# Reshaping an antibody interface against SdhE

SdhE is a small bacterial protein that helps attach the FAD cofactor to succinate dehydrogenase. The site bound in this model is mostly helical, with hydrophobic patches set among charged side chains.

Target sequence: MTGTTRSSAGLDARRRRILYRSWHRGTREMDLLMGRFADKLIADMSDEDVADFEQLIEVEDPDLFGWLASGIPAPEYDTPIFHRFRQFQMSGEGVPDL

Starting antibody Fv: VH: EVQLQQFGAELVKPGASVKISCKASGYTFTLYIIDWVKQSHGKSLEWIGDINTIEGDTVYNQKFKGKATLTVDKSSSTAYMELRSLTSEDTAIYYCARLFLMAMDHWGQGTSVTVSS VL: DIVMTQSPSSLSVSAGEKVTMSCKSSQSLQYSKYKYFTLAWYQQKPGQPPKLLISGSDIRESGVPDRFTGSGSGTDFTLTISSVQAEDLAVYYCQNGDEGSTTFGAGTKLELK

The predicted pose of the binder on its target:
Amino acid sequence: MTGTTRSSAGLDARRRRILYRSWHRGTREMDLLMGRFADKLIADMSDEDVADFEQLIEVEDPDLFGWLASGIPAPEYDTPIFHRFRQFQMSGEGVPDL
Amino acid sequence: EVQLQQFGAELVKPGASVKISCKASGYTFTLYIIDWVKQSHGKSLEWIGDINTIEGDTVYNQKFKGKATLTVDKSSSTAYMELRSLTSEDTAIYYCARLFLMAMDHWGQGTSVTVSS
Amino acid sequence: DIVMTQSPSSLSVSAGEKVTMSCKSSQSLQYSKYKYFTLAWYQQKPGQPPKLLISGSDIRESGVPDRFTGSGSGTDFTLTISSVQAEDLAVYYCQNGDEGSTTFGAGTKLELK
Repeated sequence: MTGTTRSSAGLDARRRRILYRSWHRGTREMDLLMGRFADKLIADMSDEDVADFEQLIEVEDPDLFGWLASGIPAPEYDTPIFHRFRQFQMSGEGVPDL
Repeated sequence: EVQLQQFGAELVKPGASVKISCKASGYTFTLYIIDWVKQSHGKSLEWIGDINTIEGDTVYNQKFKGKATLTVDKSSSTAYMELRSLTSEDTAIYYCARLFLMAMDHWGQGTSVTVSS
Repeated sequence: DIVMTQSPSSLSVSAGEKVTMSCKSSQSLQYSKYKYFTLAWYQQKPGQPPKLLISGSDIRESGVPDRFTGSGSGTDFTLTISSVQAEDLAVYYCQNGDEGSTTFGAGTKLELK
């Protein structure tokens, strides 16, 4: 299990898959960016946020990098969870600081 | 404020090794990859390699495999680079930098390594 | 490996003039279908470390003056300084920041008359 600092115990099957996928991206930088975010928030996301995040983790890393840099995702990914993800990365916040 | 602190100068003899430190502050060290860059006097920048600060896995420019070894100490938020078997070709300034969104957004002030004959 | 070629190697201009410098890559730097490019520009003033100016070919880093503009696509990229100031004396480097394969150009030295 690459990099994660949280147990998957107590997560439903959907959230366990999302956590796994967040840490297994294919680029080392995005593993850190998305994996650390998922470690912090996956258990506490609402069902609506989980659905939006599940869609977001299926996006290819190159597109995610571009959207994080610009702040302008494709319209179907312009969700509260995307902007929360970007804010988390841009602020330099640690996992426990949220 | 994000800072990468390096110490200014090392004077070393040919054949020796040197270990350069890069202490991070003002951000969460384990969220970012650390890159290392060489700059010889009057010359361009050369990427040496990088290190994942959680797992310690490294990627090296092939030119620097066997020359440079990158490590981290998470408890002190410090990255290290060891250069071995020093020659005059290794005389340069060595920078650490933080990787963010595929660019080096913060740099240390550099450590000047001089290999005396 | 991607070769980054910068031109010219040096420029000498007067304050207030417009400056354009080129960076060409041996392969396309298009990283995403939304036209994100892995091209960055750095400014290095004498005695200082490099400072990130532009990422993603055209995204100014926080605190970088509006006179600095990055543009280009594919293999051809440009840094423009619309009205050169005295403090812009530096060497400017372009960089391909592709994952695990990072290369820099040789630099363009900007001198003021």

All structures and changes in binding described here are computational predictions rather than experimental observations. Antibody residues are marked VH or VL and numbered sequentially along each chain; unmarked residues belong to SdhE. Each step makes substitutions in the template, the best design so far, and is judged against it.

## Step 1: VL S32I + VL E99V

VL Ser32 touches Pro62 and hydrogen-bonds to Asp63, while VL Glu99 touches Thr27 and hydrogen-bonds to the Arg28 backbone. Substituting isoleucine and valine gives a predicted loss, so the template stands. Neither new residue holds a steady contact, probably because hydrocarbon side chains cannot replace those hydrogen bonds.

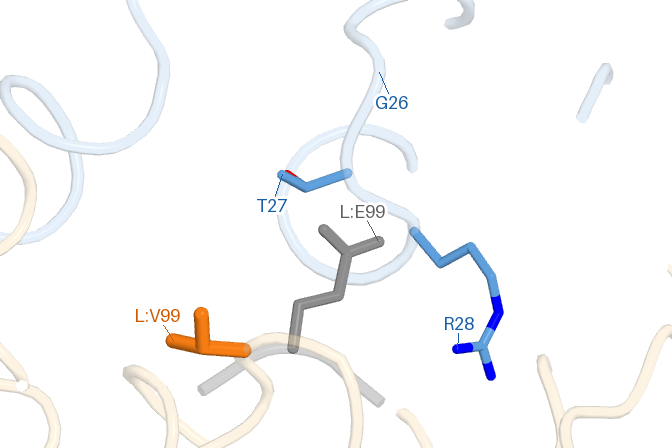
VL E99V beside Thr27 and Arg28, with the old side chain gray, the new one orange and target residues blue. Each close-up shows one of several predicted models, with close polar atoms joined by dashes; the text goes by what most predictions agree on, which may be fewer bonds.

## Step 2: VH M102L + VL Y36F

VH Met102 rests on Phe65 and hydrogen-bonds to Glu29 through its backbone; VL Tyr36 lies against Gly66 and Ala69. The pair brings a predicted gain and enters the template. VH Leu102 preserves both interactions, and VL Phe36 adds Phe65 to its neighbors. Shedding a hydroxyl may suit this nonpolar patch, though either substitution could be responsible.

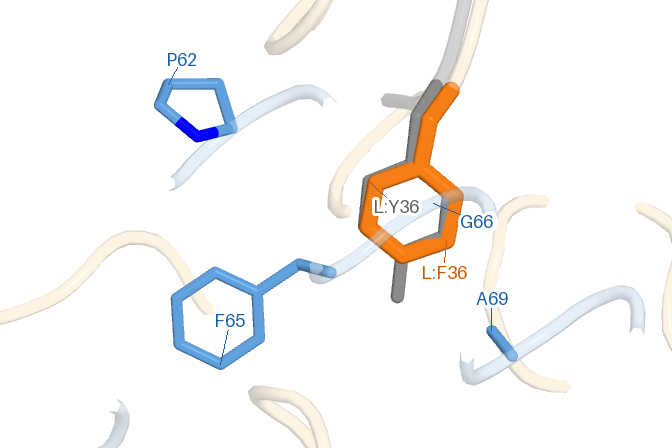
VL Y36F with Phe65, Gly66 and Ala69.

## Step 3: VH T30S + VH F100N

VH Thr30 only grazes Leu32 and Arg36, whereas VH Phe100 nestles against Leu33, Gln89 and Met90. A loss is predicted. VH Ser30 hydrogen-bonds to Arg36 and VH Asn100 to Gln89, but the ring's contacts with Leu33 and Met90 disappear. The new bonds, which must compete with water, probably fail to repay the lost hydrophobic packing.

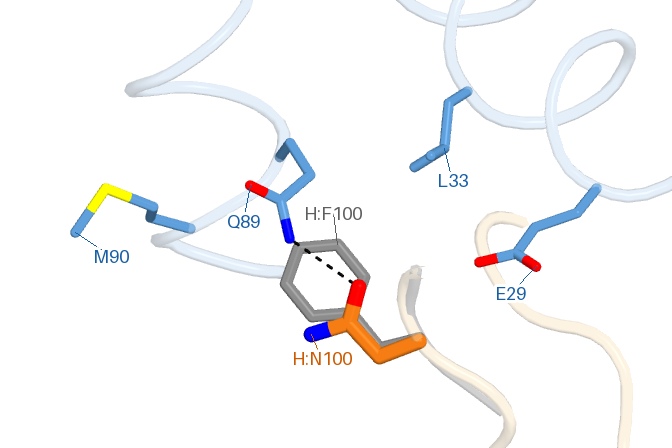
VH F100N with Leu33, Gln89 and Met90.

## Step 4: VH L101M + VL Y31M

VH Leu101 contacts Phe65, Leu68 and Ala69, with its backbone hydrogen-bonded to Glu29. VL Tyr31 covers Pro62 and Phe65. Two methionines produce a large predicted loss, and the antibody can no longer be placed reliably. Flexible chains may fit poorly around Phe65, but there are no dependable contacts to confirm this.

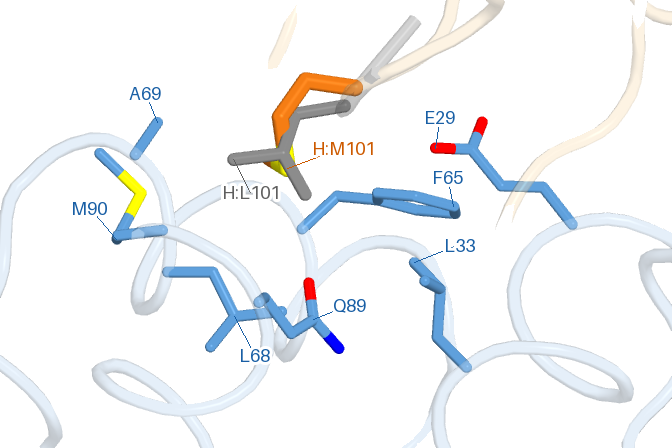
VH L101M with Phe65, Leu68 and Ala69.

## Step 5: VH L31V + VH L102Q

VH Leu31 leans on Arg36, and VH Leu102 engages Glu29 and Phe65. Predicted binding is essentially unchanged, and neither substitution is kept. Both positions retain their contacts, and VH Gln102 adds a hydrogen bond to Glu29. Contacts elsewhere shift in both directions and may cancel out.

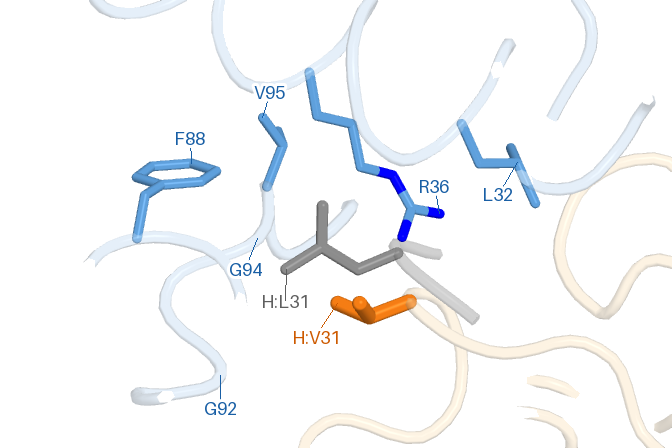
VH L31V with Leu32, Arg36 and Phe88.

## Step 6: VH F100I + VH L102P

VH Phe100 meets Leu33, Gln89 and Met90, while VH Leu102 supplies Phe65 packing and a backbone bond to Glu29. Here the predicted loss is large, with no trustworthy bound structure. Proline lacks an amide hydrogen and restricts the backbone, so it may break that bond and distort CDR-H3. Removing the aromatic ring could also contribute.

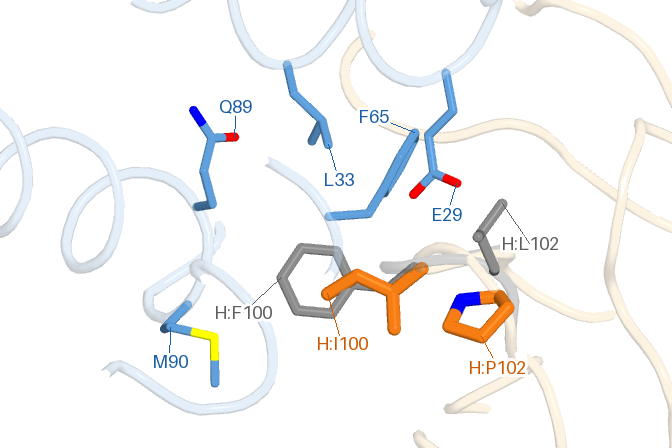
VH F100I + VH L102P overlaid on the template's pose, with Glu29, Leu33, Phe65 and Met90.

## Step 7: VL Y31V

The ring of VL Tyr31 spans Pro62 and Phe65. Valine leads to a predicted loss. It touches only Pro62, apparently too short to reach Phe65. Nearby, VL Lys33 loses Asp63 and VL Phe36 loses Ala69, suggesting that the tyrosine helps seat CDR-L1.

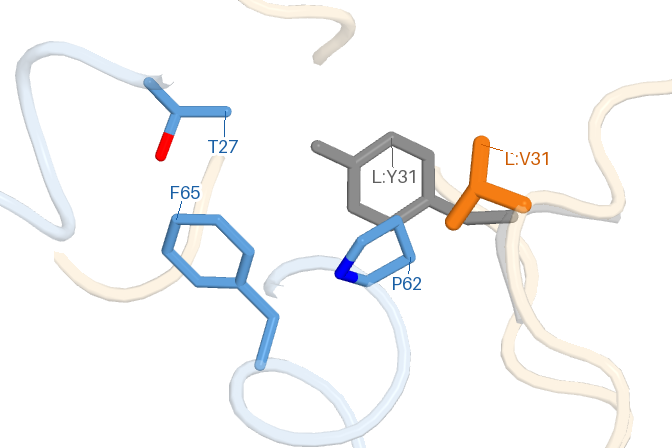
VL Y31V with Thr27, Pro62 and Phe65.

## Step 8: VH E55K

VH Glu55 touches Thr2, near the target's N-terminus. Reversing its charge leaves the prediction about level, and the template is retained. Lysine contacts Thr2 and Gly3. Neither side chain forms a salt bridge with SdhE, which may explain the indifference to charge.

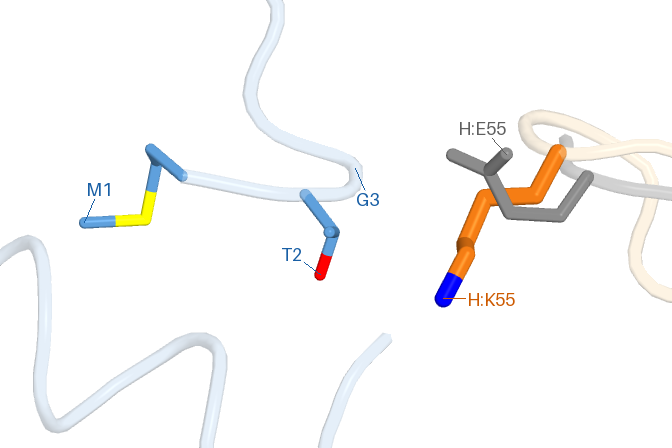
VH E55K with Met1, Thr2 and Gly3.

## Step 9: VH T28Y + VL K33R

VH Thr28 shares a backbone-to-backbone hydrogen bond with Gly92, and VL Lys33 lies against Asp63. The result is a predicted loss, although VH Tyr28 reaches Val95, Pro96 and Asp97 and VL Arg33 forms a salt bridge with Asp63. Giving up the Gly92 bond may matter, but the contacts offer no clear explanation.

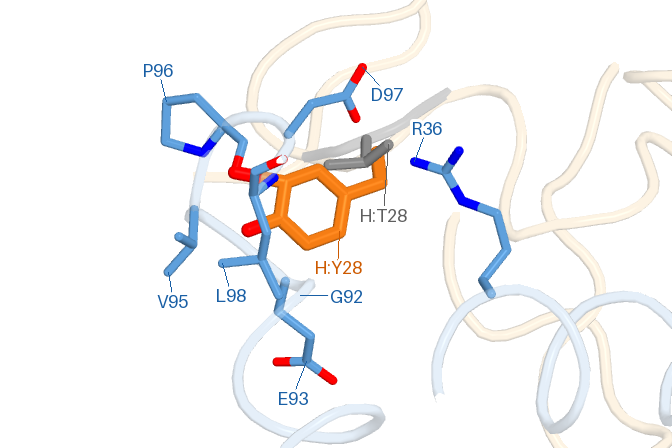
VH T28Y with Gly92, Val95, Pro96 and Asp97.

## Step 10: VH L31G + VH L101V

VH Leu31 touches Arg36, and VH Leu101 sits among Phe65, Leu68 and Ala69. Shrinking both yields a predicted gain and a new template. VH Val101 keeps those neighbors and the backbone bond to Glu29, while VH Gly31 merely brushes the target. Elsewhere, VL Glu99 gains a salt bridge to Arg28. Smaller residues may let the loops settle more comfortably, though the two effects cannot be separated.

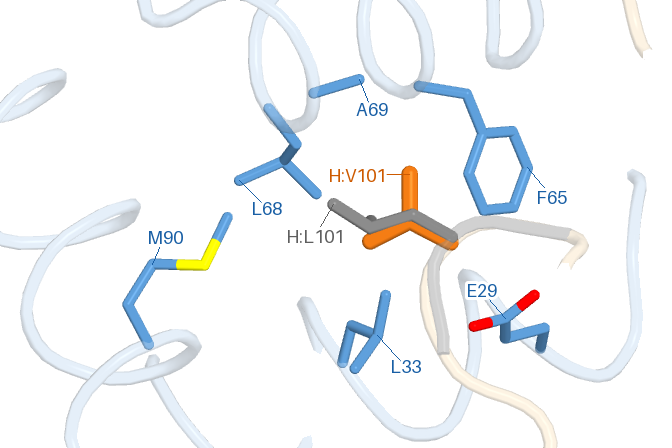
VH L101V with Glu29, Phe65, Leu68 and Ala69.

## Step 11: VH T30D + VH G31L

VH Thr30 and VH Gly31 make only glancing contact around Leu32 and Arg36. The model predicts a loss for this pair. VH Asp30 forms a salt bridge with Arg36, and the restored VH Leu31 touches Arg36 and Phe88. Renewed bulk, or the cost of stripping water from aspartate, may outweigh these additions.

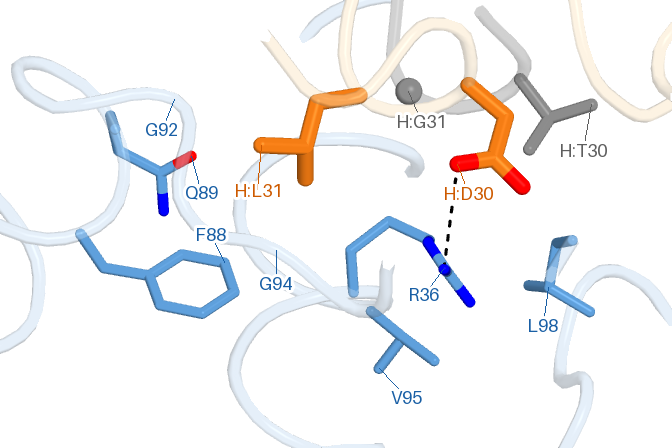
VH T30D + VH G31L with Arg36 and Phe88.

## Step 12: VH N52D + VH I54T

VH Asn52 skims Arg28 and Leu32, while VH Ile54 presses against Trp23 and Leu32. Little change is predicted, and the template stays. VH Asp52 remains marginal, VH Thr54 loses Trp23, and VH Asp57 loses its salt bridge to Arg28. A new hydrogen bond from VL Glu99 to the Glu29 backbone may partly compensate.

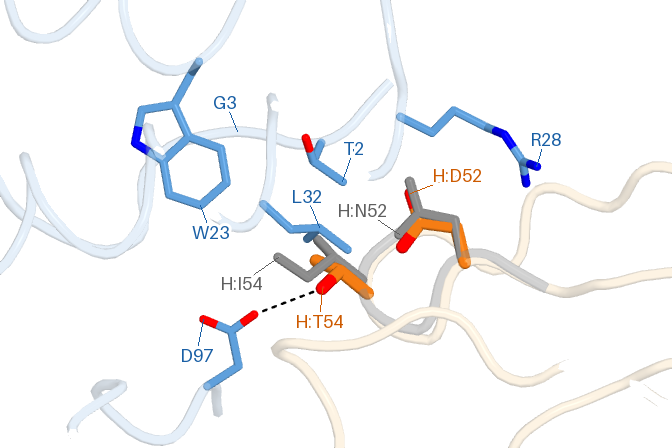
VH N52D + VH I54T with Trp23, Arg28 and Leu32.

## Step 13: VL Y31W

VL Tyr31 still lies across Pro62 and Phe65. Tryptophan causes a large predicted loss. It touches the same two residues, so the contacts do not account for the result. Together with valine's outcome, this suggests a position sensitive to size and shape, where aromatic character alone is insufficient.

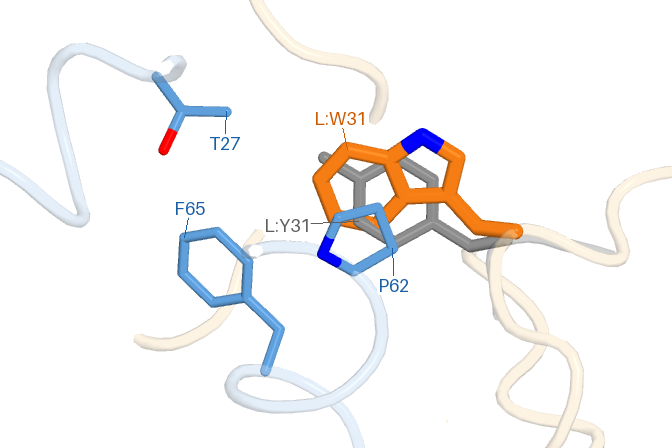
VL Y31W with Thr27, Pro62 and Phe65.

## Step 14: VH I33L

VH Ile33 lies along Arg28 and Glu29. Leucine is predicted to be neutral and is not carried forward. It keeps both contacts and adds Leu32, so the two isomers seem to fill this space about equally well.

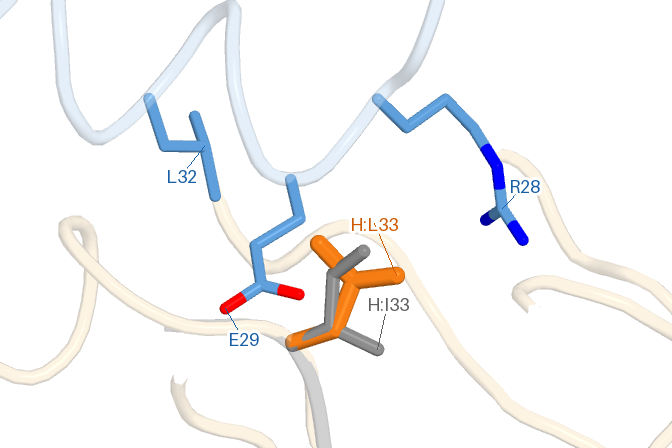
VH I33L with Arg28, Glu29 and Leu32.

## Step 15: VH G31M + VH L102F

VH Gly31 scarcely reaches Leu32, Leu33 and Arg36; VH Leu102 contacts Phe65 and hydrogen-bonds to Glu29. Enlarging both brings a large predicted loss. VH Met31 picks up neighbors including Phe88, Gln89 and Gly92. VH Phe102 keeps Phe65 but loses the Glu29 bond, and VH Val101 loses Ala69. The extra bulk plausibly displaces CDR-H3.

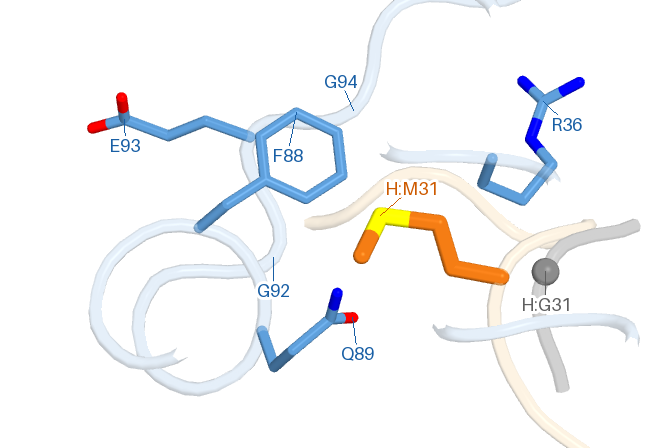
VH G31M with Arg36, Phe88, Gln89 and Gly92.

## Step 16: VH I54L

VH Ile54 sits against Trp23 and Leu32. Leucine delivers a predicted gain and joins the template. Its partners are the same, so contacts alone do not show why. Moving the branch point farther from the backbone may ease the fit against this hydrophobic pair.

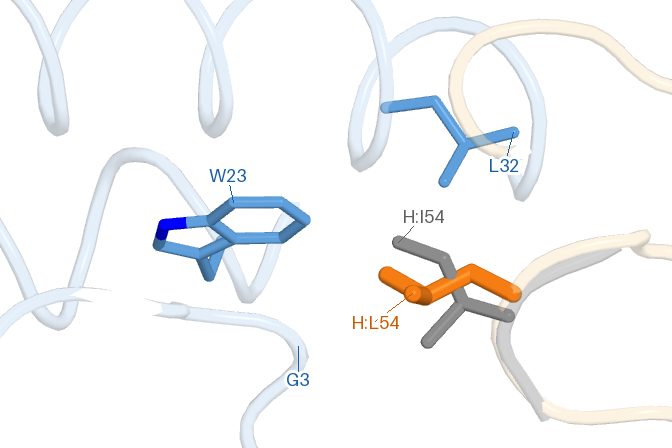
VH I54L with Gly3, Trp23 and Leu32.

## The resulting design

The best design combines VH L31G + VH I54L + VH L101V + VH M102L + VL Y36F. It shows a large predicted gain over the start, with a confidently modelled interface.

Final sequence: VH: EVQLQQFGAELVKPGASVKISCKASGYTFTGYIIDWVKQSHGKSLEWIGDINTLEGDTVYNQKFKGKATLTVDKSSSTAYMELRSLTSEDTAIYYCARLFVLAMDHWGQGTSVTVSS VL: DIVMTQSPSSLSVSAGEKVTMSCKSSQSLQYSKYKFFTLAWYQQKPGQPPKLLISGSDIRESGVPDRFTGSGSGTDFTLTISSVQAEDLAVYYCQNGDEGSTTFGAGTKLELK

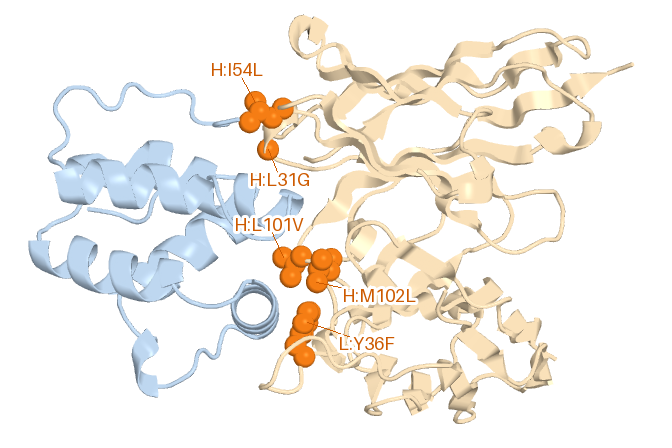
The final complex, with SdhE pale blue, the antibody pale orange and substituted side chains as orange spheres.

## What SdhE wants from a binder

The predictions favor hydrophobic packing around Phe65, held in place by polar anchors. Compact aliphatic residues, VH Val101 and VH Leu102, cover this patch while their backbones hydrogen-bond to Glu29. VL Tyr31 and VL Phe36 add aromatic rings alongside. VH Phe100 covers Leu33 and Met90, and leucine is the preferred residue tried at VH 54, facing Trp23 and Leu32. Acidic VH Asp50, VH Asp57 and VL Glu99 surround Arg28, while small, polar VL Ser32 sits by Asp63.

The predictions disfavor shrinking or enlarging VL Tyr31. On the less direct evidence of paired substitutions, they also argue against bulk at VH 31, removing the ring at VH 100, proline or phenylalanine at VH 102, and hydrophobic residues at VL 32 and VL 99. Extra contacts at the rim, even salt bridges, bring no reliable predicted gain; preserving the central fit appears to matter more.